Interviewer: A tryptophan sits on a helix at this site, near a second helix and the edge of a sheet. What are the proteins?

Designer: The target is a cyanophycin synthase-like N-terminal domain-containing protein from Coriobacteriales, and its partner is an 80-residue minibinder. Every structure and change in binding here is predicted, not measured.

Interviewer: The target sequence is: MAQMIEFKKISVGPQYLTARIHIGDGYPVMTDEDLEATTRIWRLMPQIANHVCVGDGGKTFRDVMGATDVAHLLEHVTVELMARTNLGPDISYGRTRADDSAQRTYIVQLDCPDDVLCVGALSSAAWTLQWAFDGGGEPEPDIEAIVSGLLALVQRVDQDDHGNTPEHPENGQLQESEEPAPNPEDSDTISFDQAKD

The starting binder is: MVPVELGGEILYYYFKRFEFKGKRYALMAIILNATEEQAEEEAEELEEELEELAEELEEDEDYLIIIKFVEYDEDDEELQ

Co-folded model of the target and the binder:
């Protein structure tokens, strides 16, 4: 099977994750070219129909989901997965636009409260769309299992980042200050423009 | 490595950050149809590939993330 969602570049800034994606040549770029695939997604996550489409002038996704960019569907699936974890703000937004520089290429921008959560949800959404547009079948995405996996992933990475560093000055007798996580955590307060400071 | 069970099959989520020359990178991998040992081996290989790529990248972005899908079964190797 050819890959449907090709991630060309993913960058994280102070507020947003931005993904440049290409829709594989064998797949439709618009949902009206395969409504059964969109229906498979809707049956897994009917709540996406209630999302507000900020990039579409404030319409809900129900109004457009029958004939919109597949990249736009990807955005809403990603936002729904993030919402079900209850880790981010009550309302999180995305927006999608065509990339003028290439055919079948789109820019998906997502509010990014946590890089692990946001990219985990985005990659899981891409896998889910792949399943839907390949005609469904097994393994069928289990949305609750995916959400639980995203929660576990965020917690695992948080434990690696925080559990390795004592809060007191130096080693409280454990050596976690030597862990290979040289990065600051990626909270909303993290500086993404370190070279500018 | 986080297992996600889907109808008797398991996929693995893997996320790892690193820095190289003052810029941040991360790998997000979804690994399908693998044992836990195979998924760990694949994650190590992907990390090595990303580190080599980071040495060659000329991007201006401060934080780049790479998503990889890997499947160990012949019936759908095009998922990665």
């Amino acid at each position: 099977m050819a890959q449907m969602i090709e991630f060309k570049k993913i960058s994280v800034g102070p507020q947003y994750l931005t993904a440049r994606i290409h829709i594989g040549d064998g797949y439709p770029v618009m949902t009206d070219e395969d409504l059964e695939a969109t229906t498979r997604i809707w049956r897994l996550m009917p709540q996406i129909a209630n999302h507000v489409c900020v990039g579409d002038g404030g319409k809900t996704f129900r109004d457009v989901m029958g004939a919109t960019d597949v990249a736009h569907l990807l955005e809403h699936v990603t936002v729904e997965l993030m919402a079900r974890t209850n880790l981010g703000p009550d309302i999180s937004y995305g927006r999608t636009r065509a990339d003028d520089s290439a055919q079948r290429t789109y820019i998906v921008q997502l509010d990014c409260p946590d890089d692990v959560l946001c990219v985990g949800a985005l990659s899981s959404a891409a896998w889910t769309l792949q399943w839907a547009f390949d005609g469904g079948g097994e393994p069928e995405p289990d949305i609750e299992a995916i959400v639980s996996g995203l929660l576990a992933l965020v917690q695992r990475v948080d434990q690696d980042d925080h559990g390795n560093t004592p809060e007191h000055p130096e080693n409280g007798q454990l050596q976690e200050s030597e862990e290979p996580a040289p990065n600051p955590e990626d909270s909303d307060t993290i500086s993404f423009d370190q070279a500018k400071d | 490595m986080v297992p996600v069970e889907l109808g008797g099959e398991i996929l693995y989520y893997y996320f790892k950050r690193f820095e190289f020359k003052g810029k941040r990178y991360a790998l997000m991998a979804i690994i399908l149809n693998a044992t836990e040992e195979q998924a760990e081996e694949e994650a190590e290989e992907l990390e090595e590939e990303l580190e080599e790529l980071a040495e060659e990248l000329e991007e201006d972005e401060d934080y780049l993330i790479i998503i990889k899908f890997v499947e160990y079964d012949e019936d759908d190797e095009e998922l990665q």

Each trial mutates the reference, meaning the best binder so far. Does M1E/Y13A/E61N/Y63F enhance binding?

Designer: No, it greatly reduces predicted binding. The binder's Y13 hydrogen-bonds to target S124 and lies against G149, L150 and L153; alanine reaches only L153. N61 loses the salt bridge to target K9, and F63 loses hydrogen bonds to target D115 and the V12 backbone. The binder shifts, and the blame cannot be divided among the mutations.

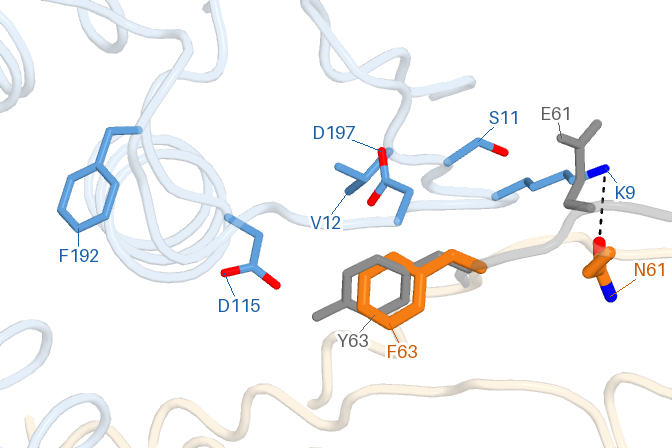
Y63F and E61N near target K9, S11, V12 and D115, with old side chains gray, new ones orange and target residues blue. These views use one predicted model apiece and draw its polar contacts as dashes; the text counts only contacts that most of the models share.

Interviewer: Is R17V/F18Y/E19K/E78R worse than the reference?

Designer: Yes, it is predicted to be far worse, with no reliable placement on the target. Of these binder residues, only R17 has steady contacts in the reference, pairing with target D115 and D161. Valine cannot form those salt bridges, a plausible cause.

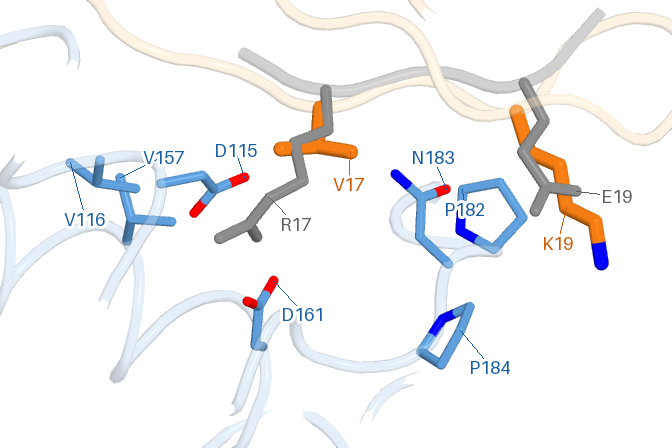
R17V and E19K, laid onto the reference pose, near target D115, V116, V157 and D161.

Interviewer: What's the likely effect of V4Y/Y13F/F15L/E59D?

Designer: Likely a large loss. The binder's F15 covers a hydrophobic patch of target V116, V119, L153 and V157, which leucine only grazes. F13, lacking the hydroxyl that bonds to target S124, moves onto that patch, while position 4 leaves target A145 and I146 for L153. The binder appears to slide along the helices.

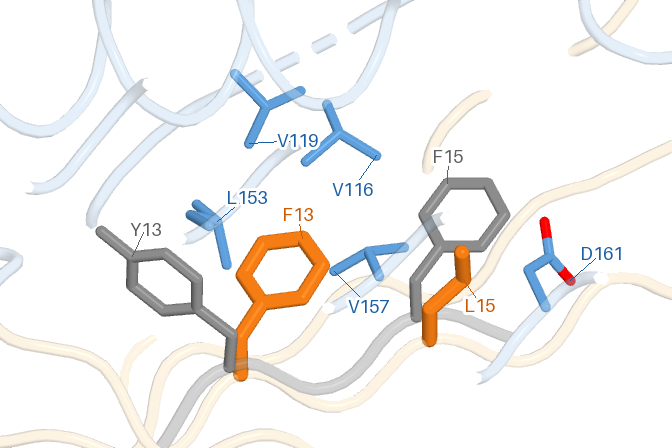
Y13F and F15L near target V116, V119, L153 and V157, with the old binder laid onto the new pose.

Interviewer: Gain, loss or no change from E19T/Y63D?

Designer: A predicted loss. Binder position 19 makes no lasting contact either way. D63 gives up tyrosine's packing and backbone bond with target V12, and its hydrogen bond to D115. A short acid probably suits this hydrophobic and acidic corner poorly.

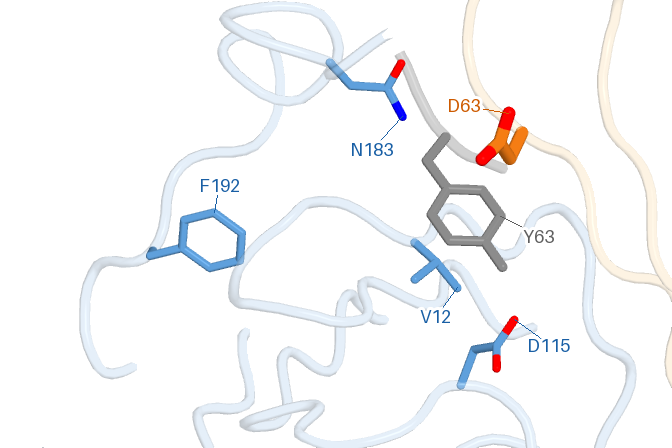
Y63D near target V12 and D115.

Interviewer: Does E9K/L32I enhance binding?

Designer: Yes, predicted binding improves, and this becomes the reference. Binder position 9 still rests on target P139, and I32 touches target W127 less than leucine does, so the contacts don't explain it. Lysine might suit the acidic target loop carrying E138, E140 and D142, but no salt bridge appears.

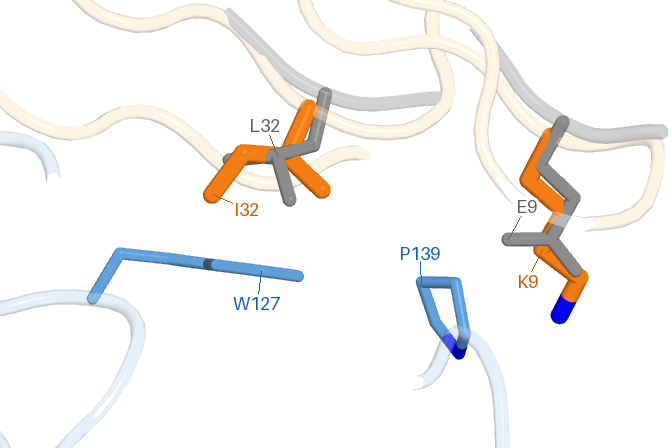
E9K and L32I near target W127 and P139.

Interviewer: Is M1Q/L6A/R17H/I67V worse than that reference?

Designer: Yes, far worse in the prediction. The binder's I67 spans target F7, I10, V119 and S123, linking strand to helix, whereas valine reaches only F7. H17 replaces the salt bridges to target D115 and D161 with hydrogen bonds, and A6 keeps target W127 but trades D142 for I146. Reduced packing and lost charge pairing may both contribute.

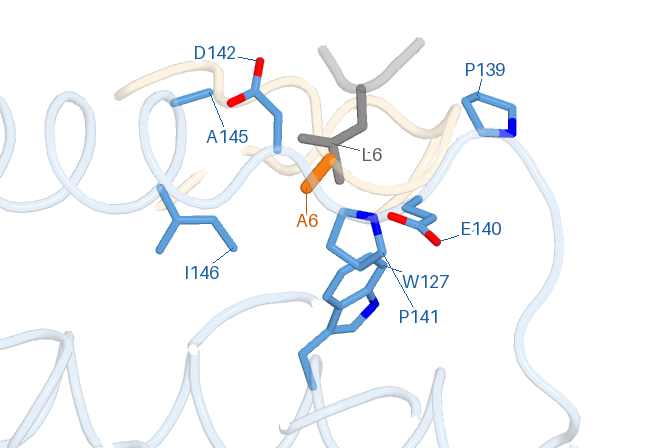
L6A near target W127, D142 and I146.

Interviewer: What's the likely effect of M1W/Y13F/F15W/M28H?

Designer: Likely a steep drop in binding. F13 keeps its packing but cannot bond to target S124. W15 and H28 both lose target L153, although the histidine gains a hydrogen bond to S123. That bond seems a poor exchange for what the set gives up.

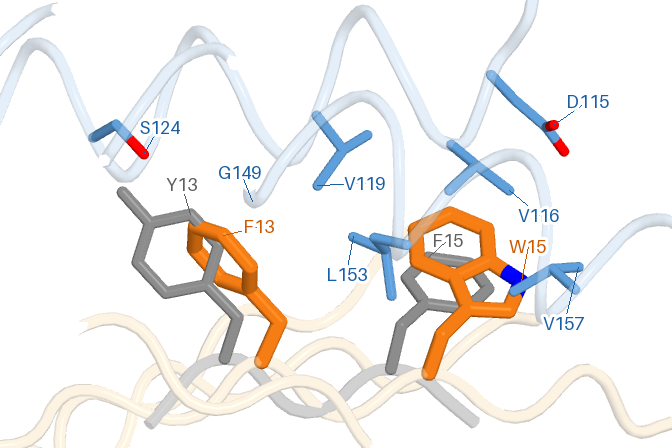
F15W and Y13F near target V116, V119, S124, L153 and V157.

Interviewer: Gain, loss or no change from V4A/Y13R/L64E/F69Y?

Designer: A large computed loss. A4 no longer reaches target A145 and I146, E64 only brushes the target strand, and Y69 leaves target S123. R13 still bonds to target S124 but loses L150, so keeping that bond is not enough to rescue this combination.

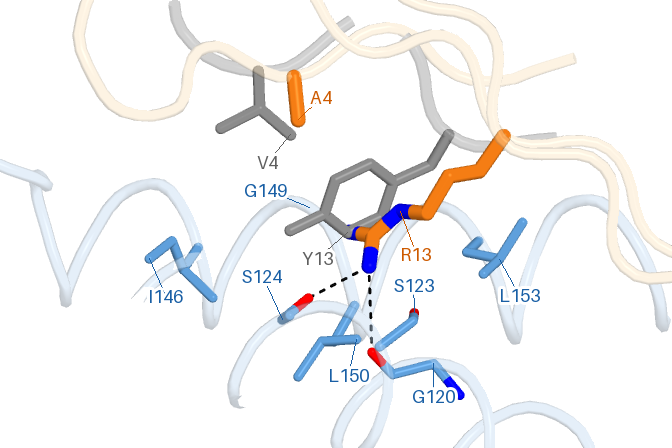
Y13R and V4A near target S124, I146, L150 and L153.

Interviewer: Does L6V/R17Q/L64F/I67K enhance binding?

Designer: No, predicted binding falls sharply, and no dependable complex emerges. Judging from the reference, K67 would put a charge among hydrophobic target F7, I10 and V119, while Q17 removes the charge that pairs with target D115 and D161.

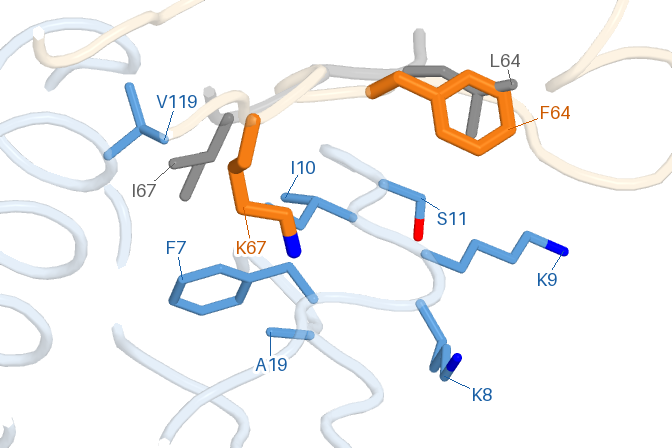
I67K and L64F, laid onto the reference pose, near target F7, K9, I10, S11 and V119.

Interviewer: Is M28E/E59Q/I65W/F69K worse than the reference?

Designer: Yes, it is expected to be much worse, and its position is too uncertain to give contacts. In the reference, binder I65 pairs with the backbone of target I10 and fits against V12 and V119, where tryptophan may be too bulky. E28 would bring charge beside target V119 and L153, and Q59 cannot keep a salt bridge to target K9.

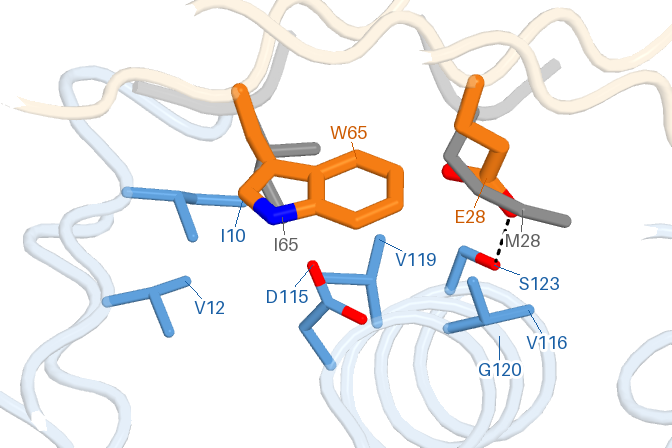
I65W and M28E near target I10, V12, V119 and G120.

Interviewer: What's the likely effect of F15Y/E19Y/E71V?

Designer: Likely a loss. Y15 keeps the hydrophobic patch and adds a hydrogen bond to target D115, while the other mutated residues make no steady contact. But the binder shifts, and its Y63 loses the backbone bond to target V12. Accommodating the hydroxyl may disturb the strand pairing.

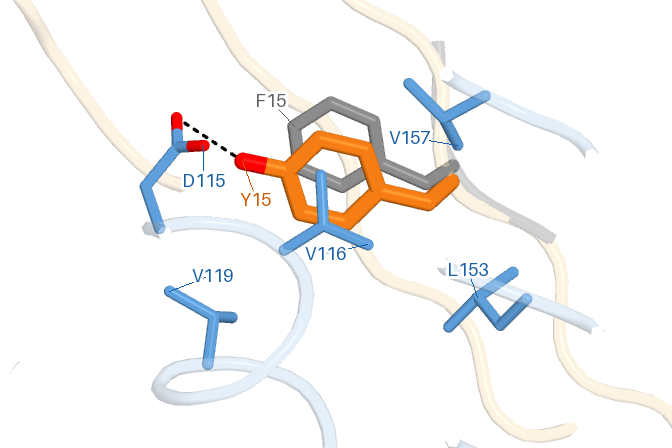
F15Y near target D115, V116, V119 and L153, with the old binder laid onto the new pose.

Interviewer: Gain, loss or no change from E5K/L50F/E61D/L79I?

Designer: A predicted gain, and the whole set carries forward. The shorter D61 keeps the salt bridge to target K9 and adds a hydrogen bond to S11. Binder K5 skims target D142 and A145, while F50 and I79 lie outside the interface. The new bond is a reasonable explanation, though no variant isolates it.

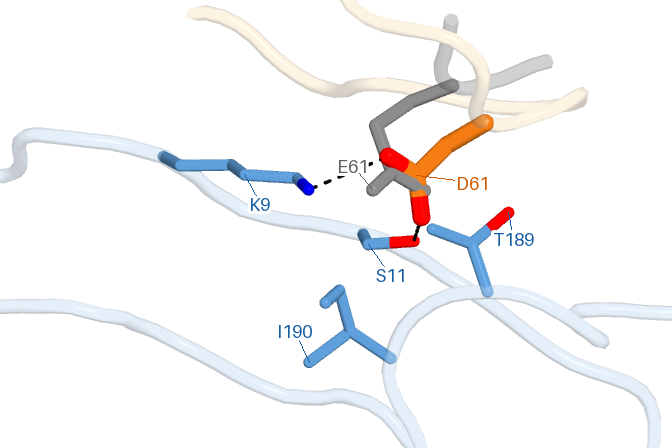
E61D near target K9 and S11.

Interviewer: Does V2D/K16S/D61A/Y63I enhance binding?

Designer: No, it heavily reduces modelled binding. D2 abandons valine's nonpolar contacts with target G149, A152 and L153. A61 cannot bond to target K9 or S11, and I63 leaves target V12 and D115 for L174. The binder seems to loosen at both helix and strand.

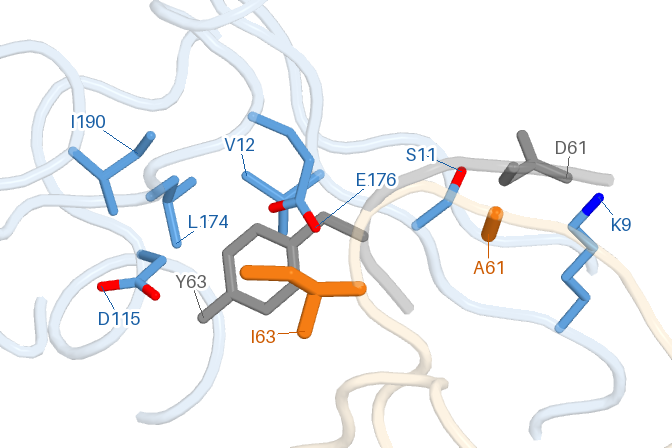
Y63I and D61A near target K9, S11, V12, D115 and L174.

Interviewer: Is G7D/Y13D/E59N/F69W worse than the reference?

Designer: Yes, it is predicted to be worse. D13 retains only target L153, and N59 loses the salt bridge to target K9. W69 moves from target F7 and S123 to Q3, A126 and W127, and D7 meets target E140 and P141, but these new contacts apparently don't compensate.

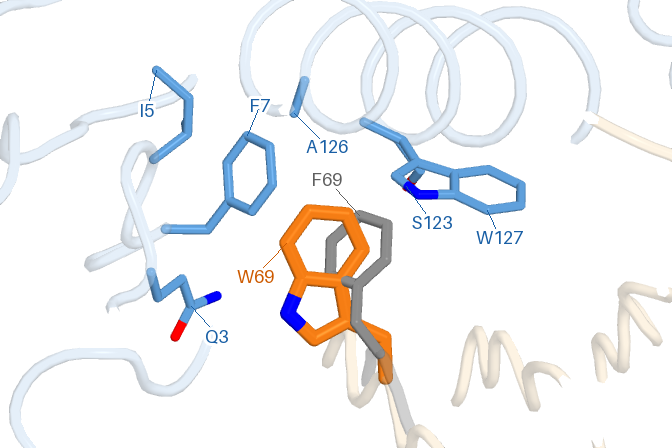
F69W near target Q3, F7, S123, A126 and W127.

Interviewer: What's the likely effect of G8S/L53E/Q80N?

Designer: Likely no real change, so the reference stays. The pose shifts, but these binder positions have little contact to lose: G8 only grazes target P139, and none of the replacements touches the target steadily.

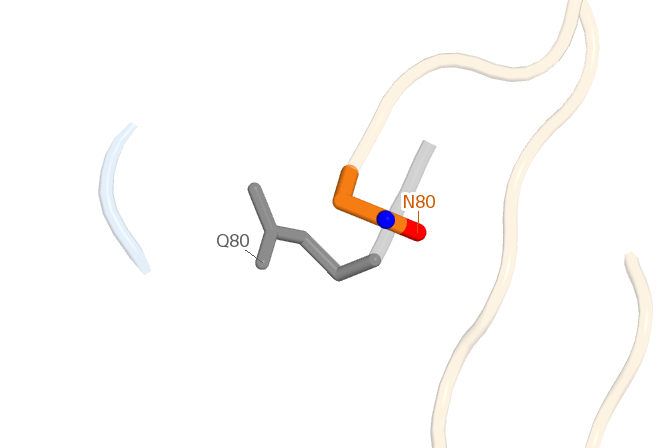
Q80N, with no target residue close enough to be drawn.

Interviewer: Gain, loss or no change from I30L/E71T/Q80N?

Designer: A computed gain, giving a new reference. With a shift in pose, L30 keeps target S123 and also reaches W127. Leucine branches farther from the backbone than isoleucine, which may help it meet the ring. Binder T71 and N80 make no steady contact, but could contribute indirectly.

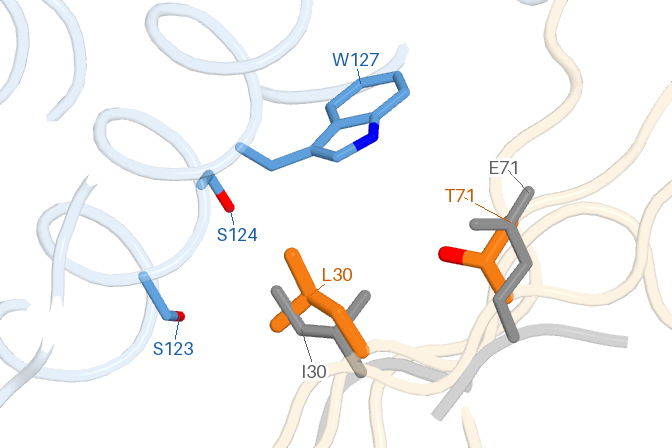
I30L and E71T, shown with target S123, S124 and W127.

Interviewer: Does K5Y/R24Y/M28W/Y63H enhance binding?

Designer: No, predicted binding is much weaker. W28 keeps methionine's contacts and adds a hydrogen bond to target S123, but binder F15 loses target V119 and L153, perhaps crowded out by the larger ring. H63 also loses tyrosine's bonds to target V12 and D115.

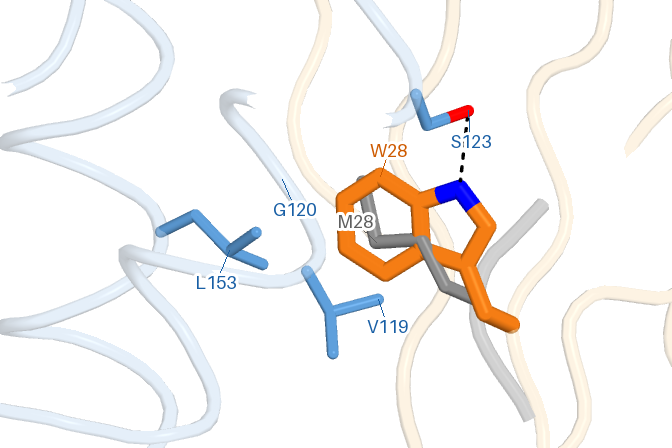
M28W near target V119, G120, S123 and L153.

Interviewer: Which design comes out best overall?

Designer: The one combining E9K/L32I, E5K/L50F/E61D/L79I and I30L/E71T/Q80N. It is predicted to bind far better than the start, with a confidently modelled interface.

Its sequence is: MVPVKLGGKILYYYFKRFEFKGKRYALMALIINATEEQAEEEAEELEEEFEELAEELEEDDDYLIIIKFVTYDEDDEEIN

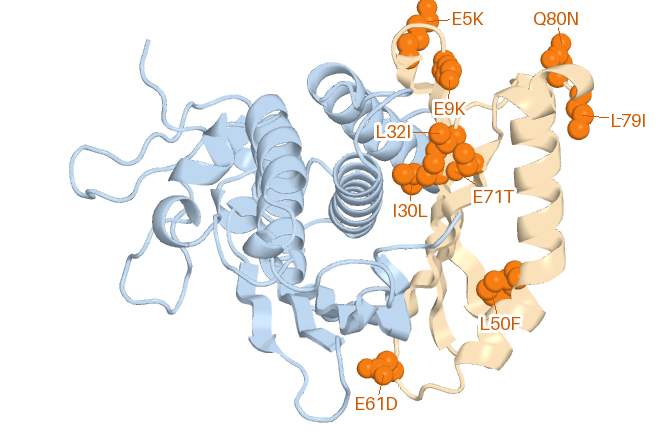
The final complex, with the target pale blue, the binder pale orange and side chains that differ from the start as orange spheres.

Interviewer: What does this target want from a binder?

Designer: The predictions favor a hydrophobic sheet face over the target's helices, with an edge paired to its strand. Binder Y63 and I65 make the backbone bonds, and every tested replacement of Y63 loses its bond. Beside them, binder I67 and F69 cover target F7 and S123. The binder's V2, V4, F15 and M28 supply nonpolar packing on the helices, Y13 offers both a ring and a hydroxyl, and aliphatic L6, L11, L30 and I32 gather around target W127.

At the rim, the predictions favor complementary charges: binder R17 against target D115 and D161, and binder E59 and D61 against target K9. They disfavor sets that remove those charges, shrink or charge the hydrophobic residues, or enlarge positions 15 and 28, even when a hydrogen bond is gained. Because the mutations come in groups, each preference for a single position remains an inference.